A tryptophan sits on a strand of our target, flanked by loops that carry both greasy and charged side chains. The target is a single Cache domain-containing protein from Bdellovibrionota, and our sequence may be just one domain of it. Nothing here comes from a binding experiment: every structure and every effect is computed.

Here is the target: MKTFTRIFLLMSFSLTISAAENCTPANKKAVCDPEKVKKVVSDMCTTIENEGEAALAKVKSFRYDCCGEPNYIWINDLHPTMIIHPIKPQLDKTDLSNSVDPDGKKLFVDFVKAVKKTPKGDWVDYKWTKMGESDPTAKTSWVQLCKPGKKGEGWVVGSGTWK

And here is the starting binder, 70 residues forming three helices and a closing loop: MEELEQEFDDLWQQLFELFDEGAKILSVEEAKAIGKELNKRMYEVYKELKERYGVPPEFDEQATSGYFPY

The two are predicted to dock like this:
Amino acid sequence: MKTFTRIFLLMSFSLTISAAENCTPANKKAVCDPEKVKKVVSDMCTTIENEGEAALAKVKSFRYDCCGEPNYIWINDLHPTMIIHPIKPQLDKTDLSNSVDPDGKKLFVDFVKAVKKTPKGDWVDYKWTKMGESDPTAKTSWVQLCKPGKKGEGWVVGSGTWK
Amino acid sequence: MEELEQEFDDLWQQLFELFDEGAKILSVEEAKAIGKELNKRMYEVYKELKERYGVPPEFDEQATSGYFPY
């Protein structure tokens, strides 16, 4: 009688399921959770205020998930002049005071007005045209006033989402 | 691939300038009409980039944001 002792090694595989945003194709196509947008801007604002201009490298590389699509944070000064655009760095140092949306809104001037009125943040609505569409679509940005190194007049720090 | 990417970037720059320098000269209606044609051409170039080469990660980010500065 040959007794074969089989040792069954039970490997417990713990599947960690991260809570996903409540995203569906019908109503979440390229749309960020507004509370997530406010949180990432507010957190980066704290980083900027603590680290000063050294934080700009972090802003340039920062991305966050919006229903499977990456999003970003931009910075302009109060002139307004672009400081960091992570996607279109050719805009850096560009005077934005005459830039308009398709309805003629001077949106960067309005971002500056918003952060002067409500420094801890506010939403600014505007229009832009999605690639492949013919008519402008509603867009909004959360913008905060952030003072690099806790000094000076501050910067506009913002992130946008389709509505 | 590089030629199509350059063409896309050139069209994007024209769209930005249209709503910056162009807005000093053009009415809102004129700028919107030109912007529709630029956006249509950008989309045609984007589709060709996607068909030939796939959409690289940075183009997916830009597609979500609409390839615009904000």

Each round makes substitutions in the current lead, the best design so far, and is judged against it.

## Round 1: Asp9 and Asp20

With D9L+D20P, computed binding goes down sharply, and the model cannot place the binder reliably. In the lead's first helix, Asp9 forms a salt bridge with target Lys88, and Asp20 hydrogen-bonds to target Ser99. Neither replacement side chain can make those bonds, and proline may also distort the helix.

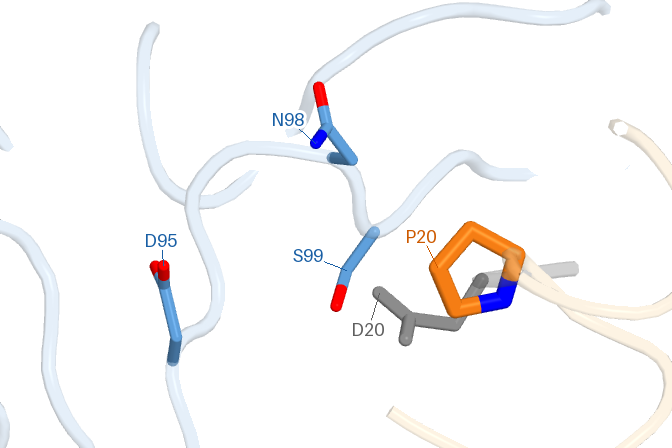
D20P beside target Asp95, Asn98 and Ser99, with the old side chain gray, the new one orange and the target's residues blue. Here and below, any dashes link polar atoms that lie close in one sampled model; some don't hold up in repeat predictions, and the text doesn't count them.

## Round 2: Asp20 and Tyr70

D20E+Y70F is disfavored by the calculation, and its placement is uncertain. Glutamate lengthens the side chain that reaches target Ser99. Phenylalanine removes the hydroxyl from the binder's last residue, which lies against target Leu107, Phe108, Tyr126 and Trp128. We cannot tell from this pair which change is responsible.

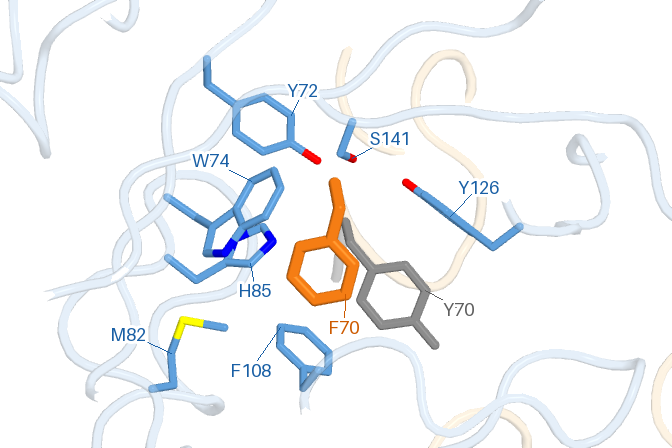
Y70F among target residues including Tyr72, Phe108 and Tyr126.

## Round 3: Leu15 and Val28

L15M+V28E brings a large predicted loss, with no dependable structure of the complex. Binder Leu15, in the first helix, touches target Trp128, while Val28, in the second, rests against target Asp103. A glutamate there would put two negative charges together, a plausible cause.

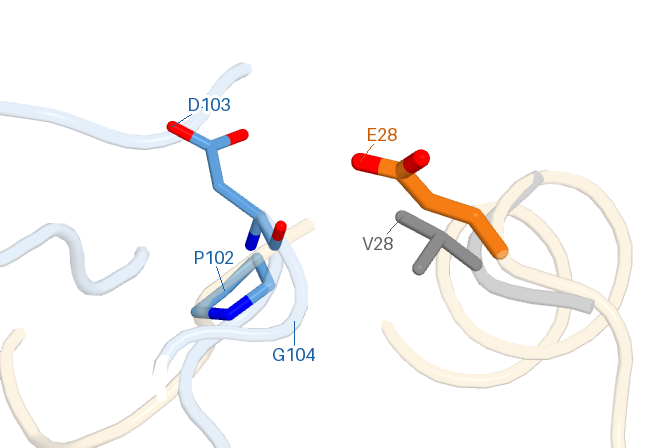
V28E laid onto the earlier design's pose, near target Pro102, Asp103 and Gly104.

## Round 4: Gln62 and Pro69

Q62F+P69Q is less likely to bind, by the model, which settles on no clear arrangement. Binder Gln62, in the third helix, contacts target Lys88. Binder Pro69 lies against target His85 and Leu91 and bonds to His85 through its backbone. Losing the rigid proline may loosen the closing loop, though the bulky phenylalanine could also interfere.

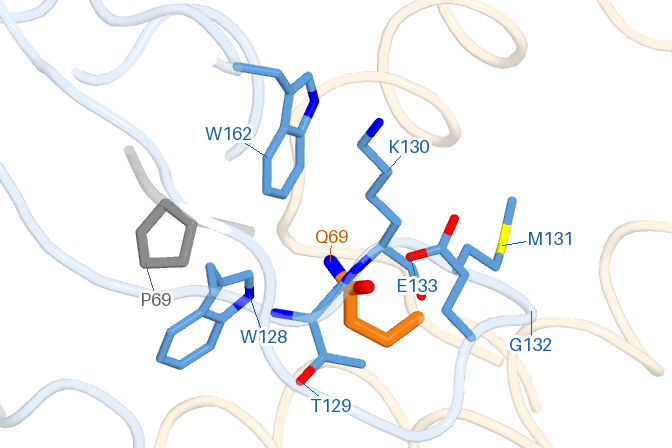
P69Q laid onto the earlier design's pose, with target Trp128, Met131 and Trp162.

## Round 5: Trp12 and Ala63

W12F+A63L leaves computed binding about the same. Binder Phe12 covers target Lys88, Gln90 and Leu91 as tryptophan did, so a smaller ring seems adequate. Binder Leu63 only grazes target Met131, which alanine sat against. Nearby, binder Ser65 loses its contacts with target Tyr72 and Lys139, and binder Tyr67 leaves Met131. We keep the starting design.

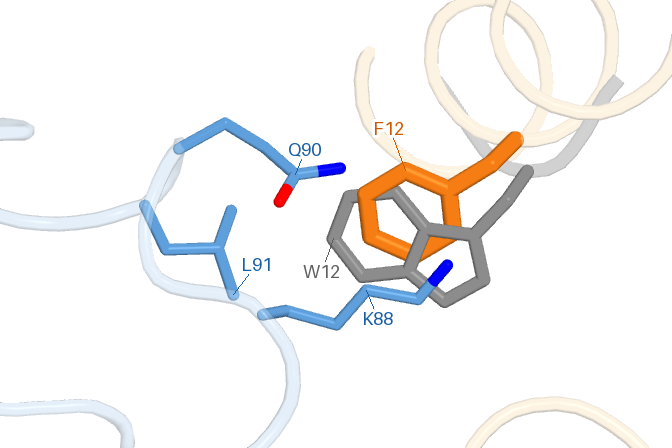
W12F next to target Lys88, Gln90 and Leu91.

## Round 6: Phe16 and Tyr70

For F16S+Y70E, the predicted loss is large and the docking unresolved. Binder Phe16 covers target Leu91 and Thr94, and binder Tyr70 lies among aromatic target residues. Serine gives up most of the first surface, while glutamate brings a charge to the second. Either could be costly at such oily sites.

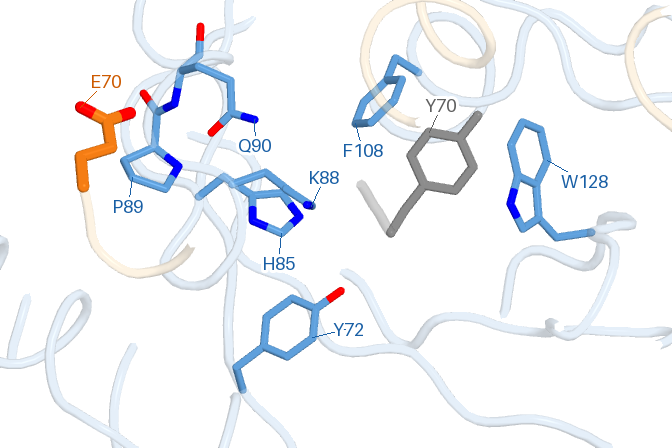
Y70E laid onto the earlier design's pose, with target His85, Phe108 and Trp128.

## Round 7: Ser65 and Pro69

Computed binding goes down with S65D+P69S, and no trustworthy complex emerges. Binder Ser65 fits against target Tyr72, its backbone bonded to target Lys139. Aspartate may be too large or too charged for that spot, and serine at binder position 69 lacks the ring that met target His85 and Leu91.

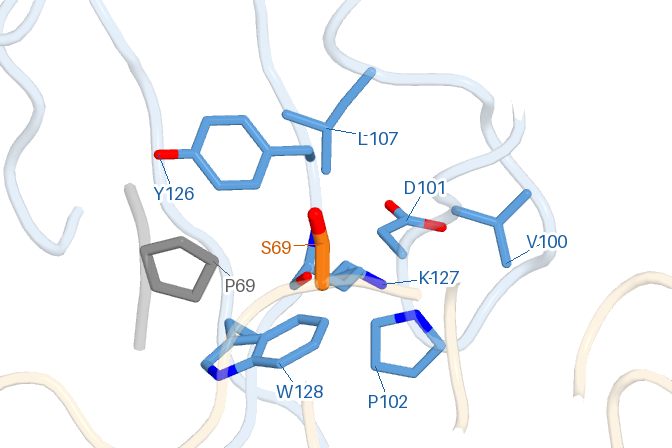
P69S laid onto the earlier design's pose, with target Pro102, Tyr126 and Trp128.

## Round 8: Gly66 and Pro69

The calculation disfavors G66N+P69D, again leaving the binder's position in doubt. Binder Gly66 only brushes target Thr129 and Trp162, but glycine may permit a turn that other residues make less easily. Every replacement of binder Pro69 has now accompanied a predicted loss, which suggests the proline matters, although it has never changed alone.

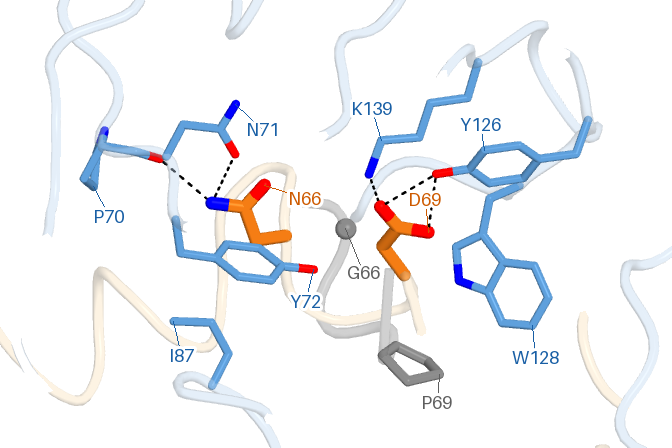
G66N+P69D near target residues including Tyr72, Ile87 and Trp128.

## Round 9: Phe68 and Tyr70

With F68M+Y70F, computed binding goes up by a large margin. Binder Met68 keeps the contact with target Trp128 and adds a backbone hydrogen bond to it. Binder Phe70 retains target Phe108 and Trp128, now meets Met82, His85 and Leu91, and bonds through its backbone to Tyr72 and Tyr126 as well as Lys139. Binder Ser65 also gains a hydrogen bond to Tyr72, while binder Phe19 loses touch with target Asp101.

A flexible methionine and a ring without a hydroxyl may together let the loop settle more snugly. Since Y70F also appeared in round 2's predicted loss, its effect has to be read with its partner. Both substitutions enter the current lead.

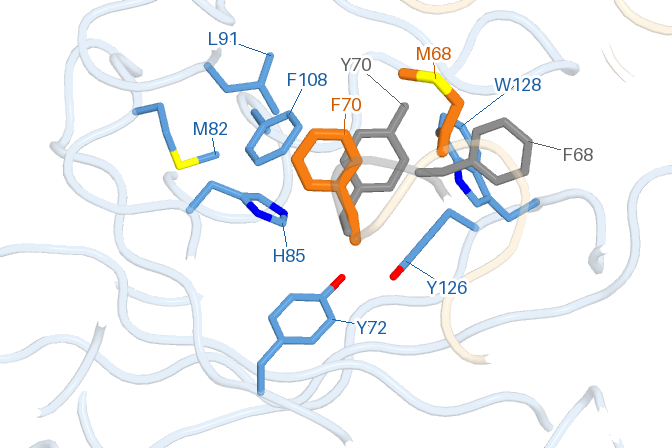
F68M+Y70F among target residues including Met82, His85, Phe108 and Trp128.

## Round 10: Asn39 and Met68

N39D+M68Q is far less likely to bind, by the model, and cannot be positioned with confidence. Binder Asn39, in the second helix, makes only glancing contact with target Thr129. Glutamine is about methionine's size but polar, so it probably suits target Trp128 less well. The new charge on the binder may contribute too.

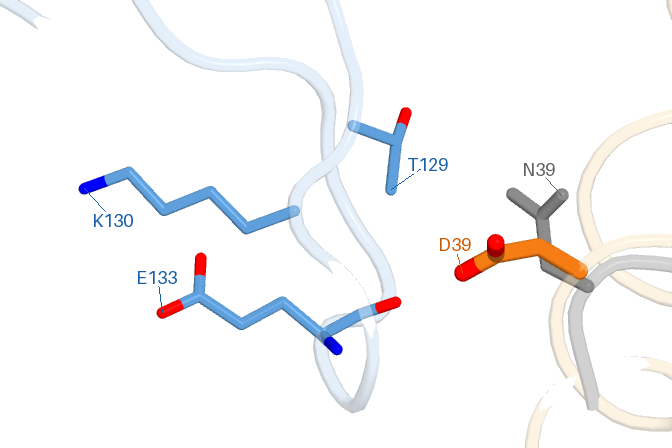
N39D laid onto the earlier design's pose, near target Thr129, Lys130 and Glu133.

## Round 11: Glu61 and Tyr67

E61M+Y67E sends computed binding steeply down, without a credible docking. Binder Glu61 forms a salt bridge with target Arg63, which methionine cannot do. Binder Tyr67 lies along target Thr129, Lys130 and Met131, with hydrogen bonds to the backbones of Thr129 and Gly132. Glutamate would lose that broad aromatic surface.

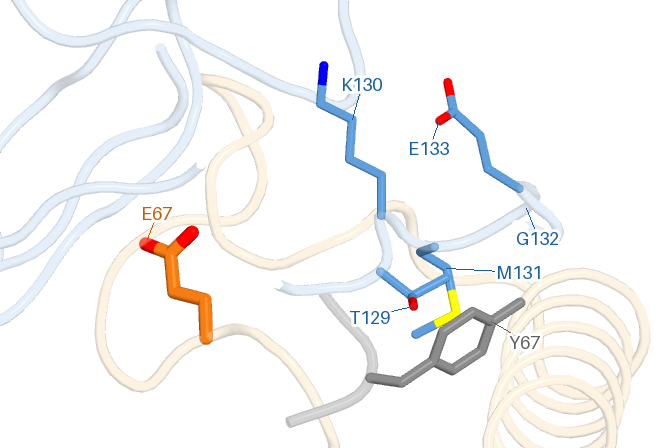
Y67E laid onto the earlier design's pose, beside the target stretch from Thr129 to Glu133.

## Round 12: Asp20 and Lys24

D20N+K24Q gives a predicted gain. Binder Asn20 preserves aspartate's hydrogen bonds to target Ser99, and binder Gln24 adds one to target Asn98, which lysine merely touched. Binder Phe19 regains target Asp101, though Met68 loses its backbone bond to target Trp128. Neutral amides both donate and accept hydrogen bonds, which may suit this polar loop, and dropping a negative charge near target Asp95 could help. We carry both forward.

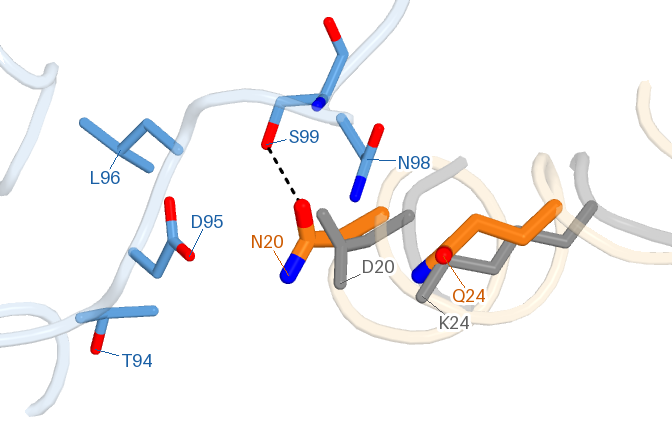
D20N+K24Q beside target Asp95, Asn98 and Ser99.

## Round 13: Tyr43 and Thr64

Y43L+T64A is strongly disfavored by the calculation. Binder Leu43 still reaches target Gly132 but misses Met131, which tyrosine covered. Binder Ala64 keeps target Glu69 and the backbone bond to Trp162, yet loses Ala30. The salt bridges from binder Lys32 and Lys36 to target Asp103 and Asp135 also disappear, so smaller side chains may unsettle more than their immediate surroundings.

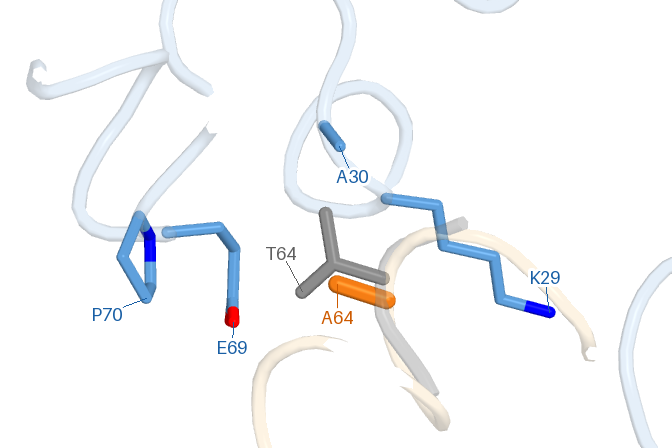
T64A near target Lys29, Ala30, Glu69 and Pro70.

## Round 14: Asn20 and Lys36

A large predicted loss follows N20D+K36V. The binder shifts, and its restored Asp20 only skims target Asp95, Asn98 and Ser99, without asparagine's hydrogen bonds. Binder Gln24 loses Asn98 too. Binder Val36 touches target Ser134 but cannot replace lysine's salt bridge with Asp135. Aspartate did bond to Ser99 in the starting design, so the shift may explain its poor contact here.

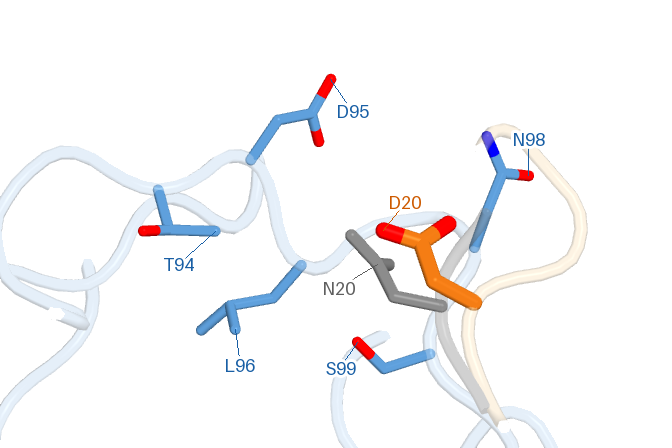
N20D beside the target stretch from Thr94 to Ser99.

## Round 15: Lys32 and Phe70

Computed binding drops heavily with K32T+F70L. Binder Thr32 gives up the salt bridge with target Asp103 and scarcely reaches Pro102. As the binder moves, its Leu70 leaves phenylalanine's site for target Trp74, Leu107, Phe111 and Tyr126, and binder Ser65 and Tyr67 lose hydrogen bonds. Being hydrophobic may not be enough at position 70, though the missing lysine clouds that inference.

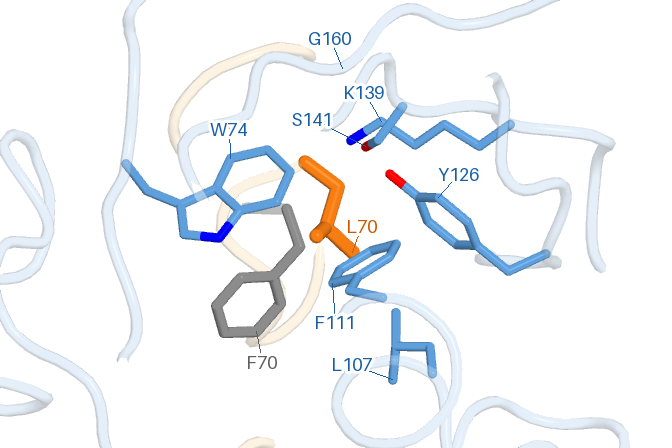
F70L among target residues including Trp74, Leu107, Phe111 and Tyr126.

## Round 16: Tyr46 and Gln62

By the model, Y46F+Q62E is much less likely to bind. Binder Phe46 still contacts target Met131, and binder Glu62 trades a hydrogen bond to target Lys88 for a salt bridge while touching Ile87. Those local contacts do not explain the result. Farther away, binder Lys32 and Lys36 lose their salt bridges, and Trp12 loses target Gln90.

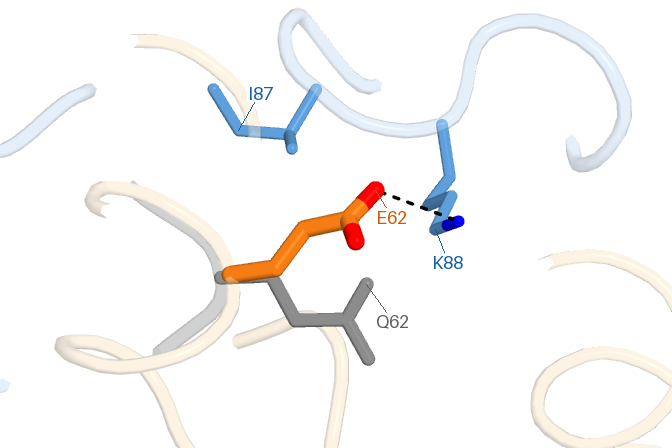
Q62E next to target Ile87 and Lys88.

## Round 17: Gln13 and Tyr43

Q13I+Y43H yields a predicted loss. Binder Ile13 makes fuller contact with target Gln90, and binder His43 keeps target Met131 and Gly132. Binder Asn39 even gains hydrogen bonds to that loop. However, binder Trp12 loses Gln90, Asn20 loses a bond to target Ser99, and Lys32 loses its salt bridge. These may outweigh the additions.

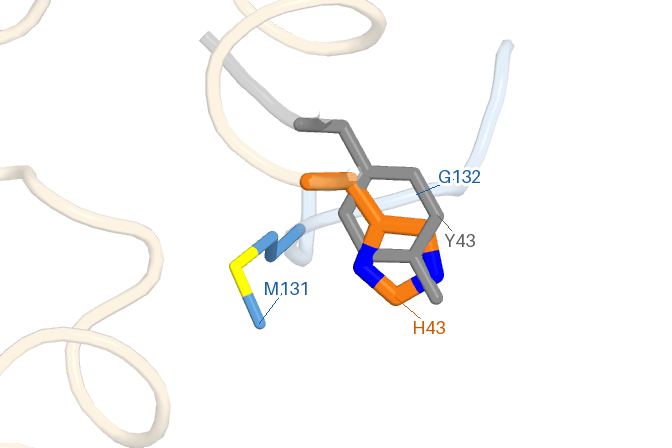
Y43H beside target Met131 and Gly132.

## Round 18: Ala31 and Asp60

A31V+D60I is favored by the calculation. Neither alanine nor valine at binder position 31 makes steady target contact. Binder Ile60, in the third helix, now rests on target Pro70, where aspartate had no lasting partner, and binder Asn20 gains a hydrogen bond to the backbone of target Asp95. The nonpolar contact with proline is a plausible reason, though valine could help within the binder. Both substitutions are kept.

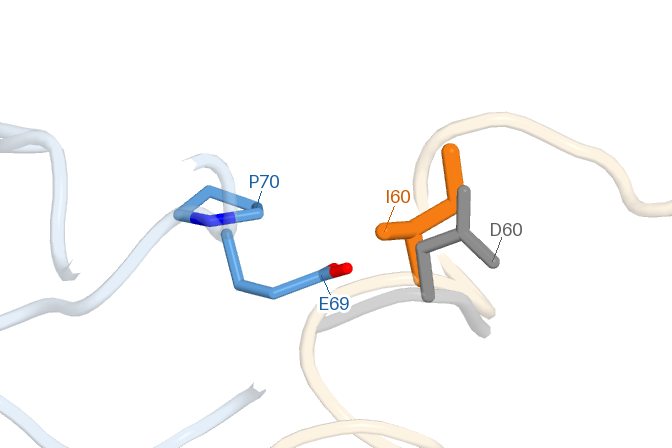
D60I next to target Glu69 and Pro70.

## What the target wants

The best design overall carries D20N+K24Q+A31V+D60I+F68M+Y70F. Its computed binding is far above that of the start, and its interface is modelled with confidence.

Its sequence is: MEELEQEFDDLWQQLFELFNEGAQILSVEEVKAIGKELNKRMYEVYKELKERYGVPPEFIEQATSGYMPF

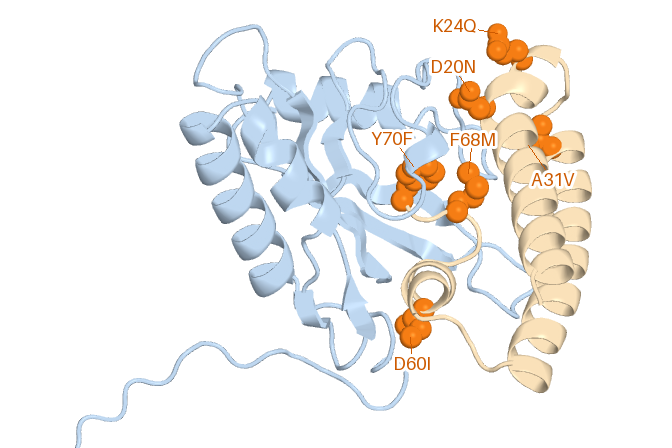
The whole final complex, with the target pale blue, the binder pale orange and side chains that differ from the start as orange spheres.

Because substitutions came in pairs, individual preferences remain inferences. The predictions favor a closing loop on the binder with Tyr67 along the target's Met131 loop, a flexible nonpolar Met68 on target Trp128, a rigid Pro69 against His85, and an aromatic Phe70 among Met82, His85, Leu91 and Phe108.

On the binder's first helix, they favor aromatic rings at positions 12 and 16 over target Leu91, with Phe19 against Trp128 retained throughout. Neutral amides at binder positions 20 and 24 suit the target loop from Asp95 to Ser99. The second helix supplies Lys32 and Lys36 for target Asp103 and Asp135, and Tyr43 and Tyr46 for Met131. The third offers nonpolar Ile60 to target Pro70, Glu61 to Arg63, Gln62 to Lys88, and small polar Thr64 and Ser65 to Glu69 and Tyr72.

The predictions argue against polar or charged replacements at the binder's hydrophobic contacts, proline at position 20, and an acid facing target Asp103. They also disfavor giving up the lysine salt bridges, even when a new contact appears elsewhere.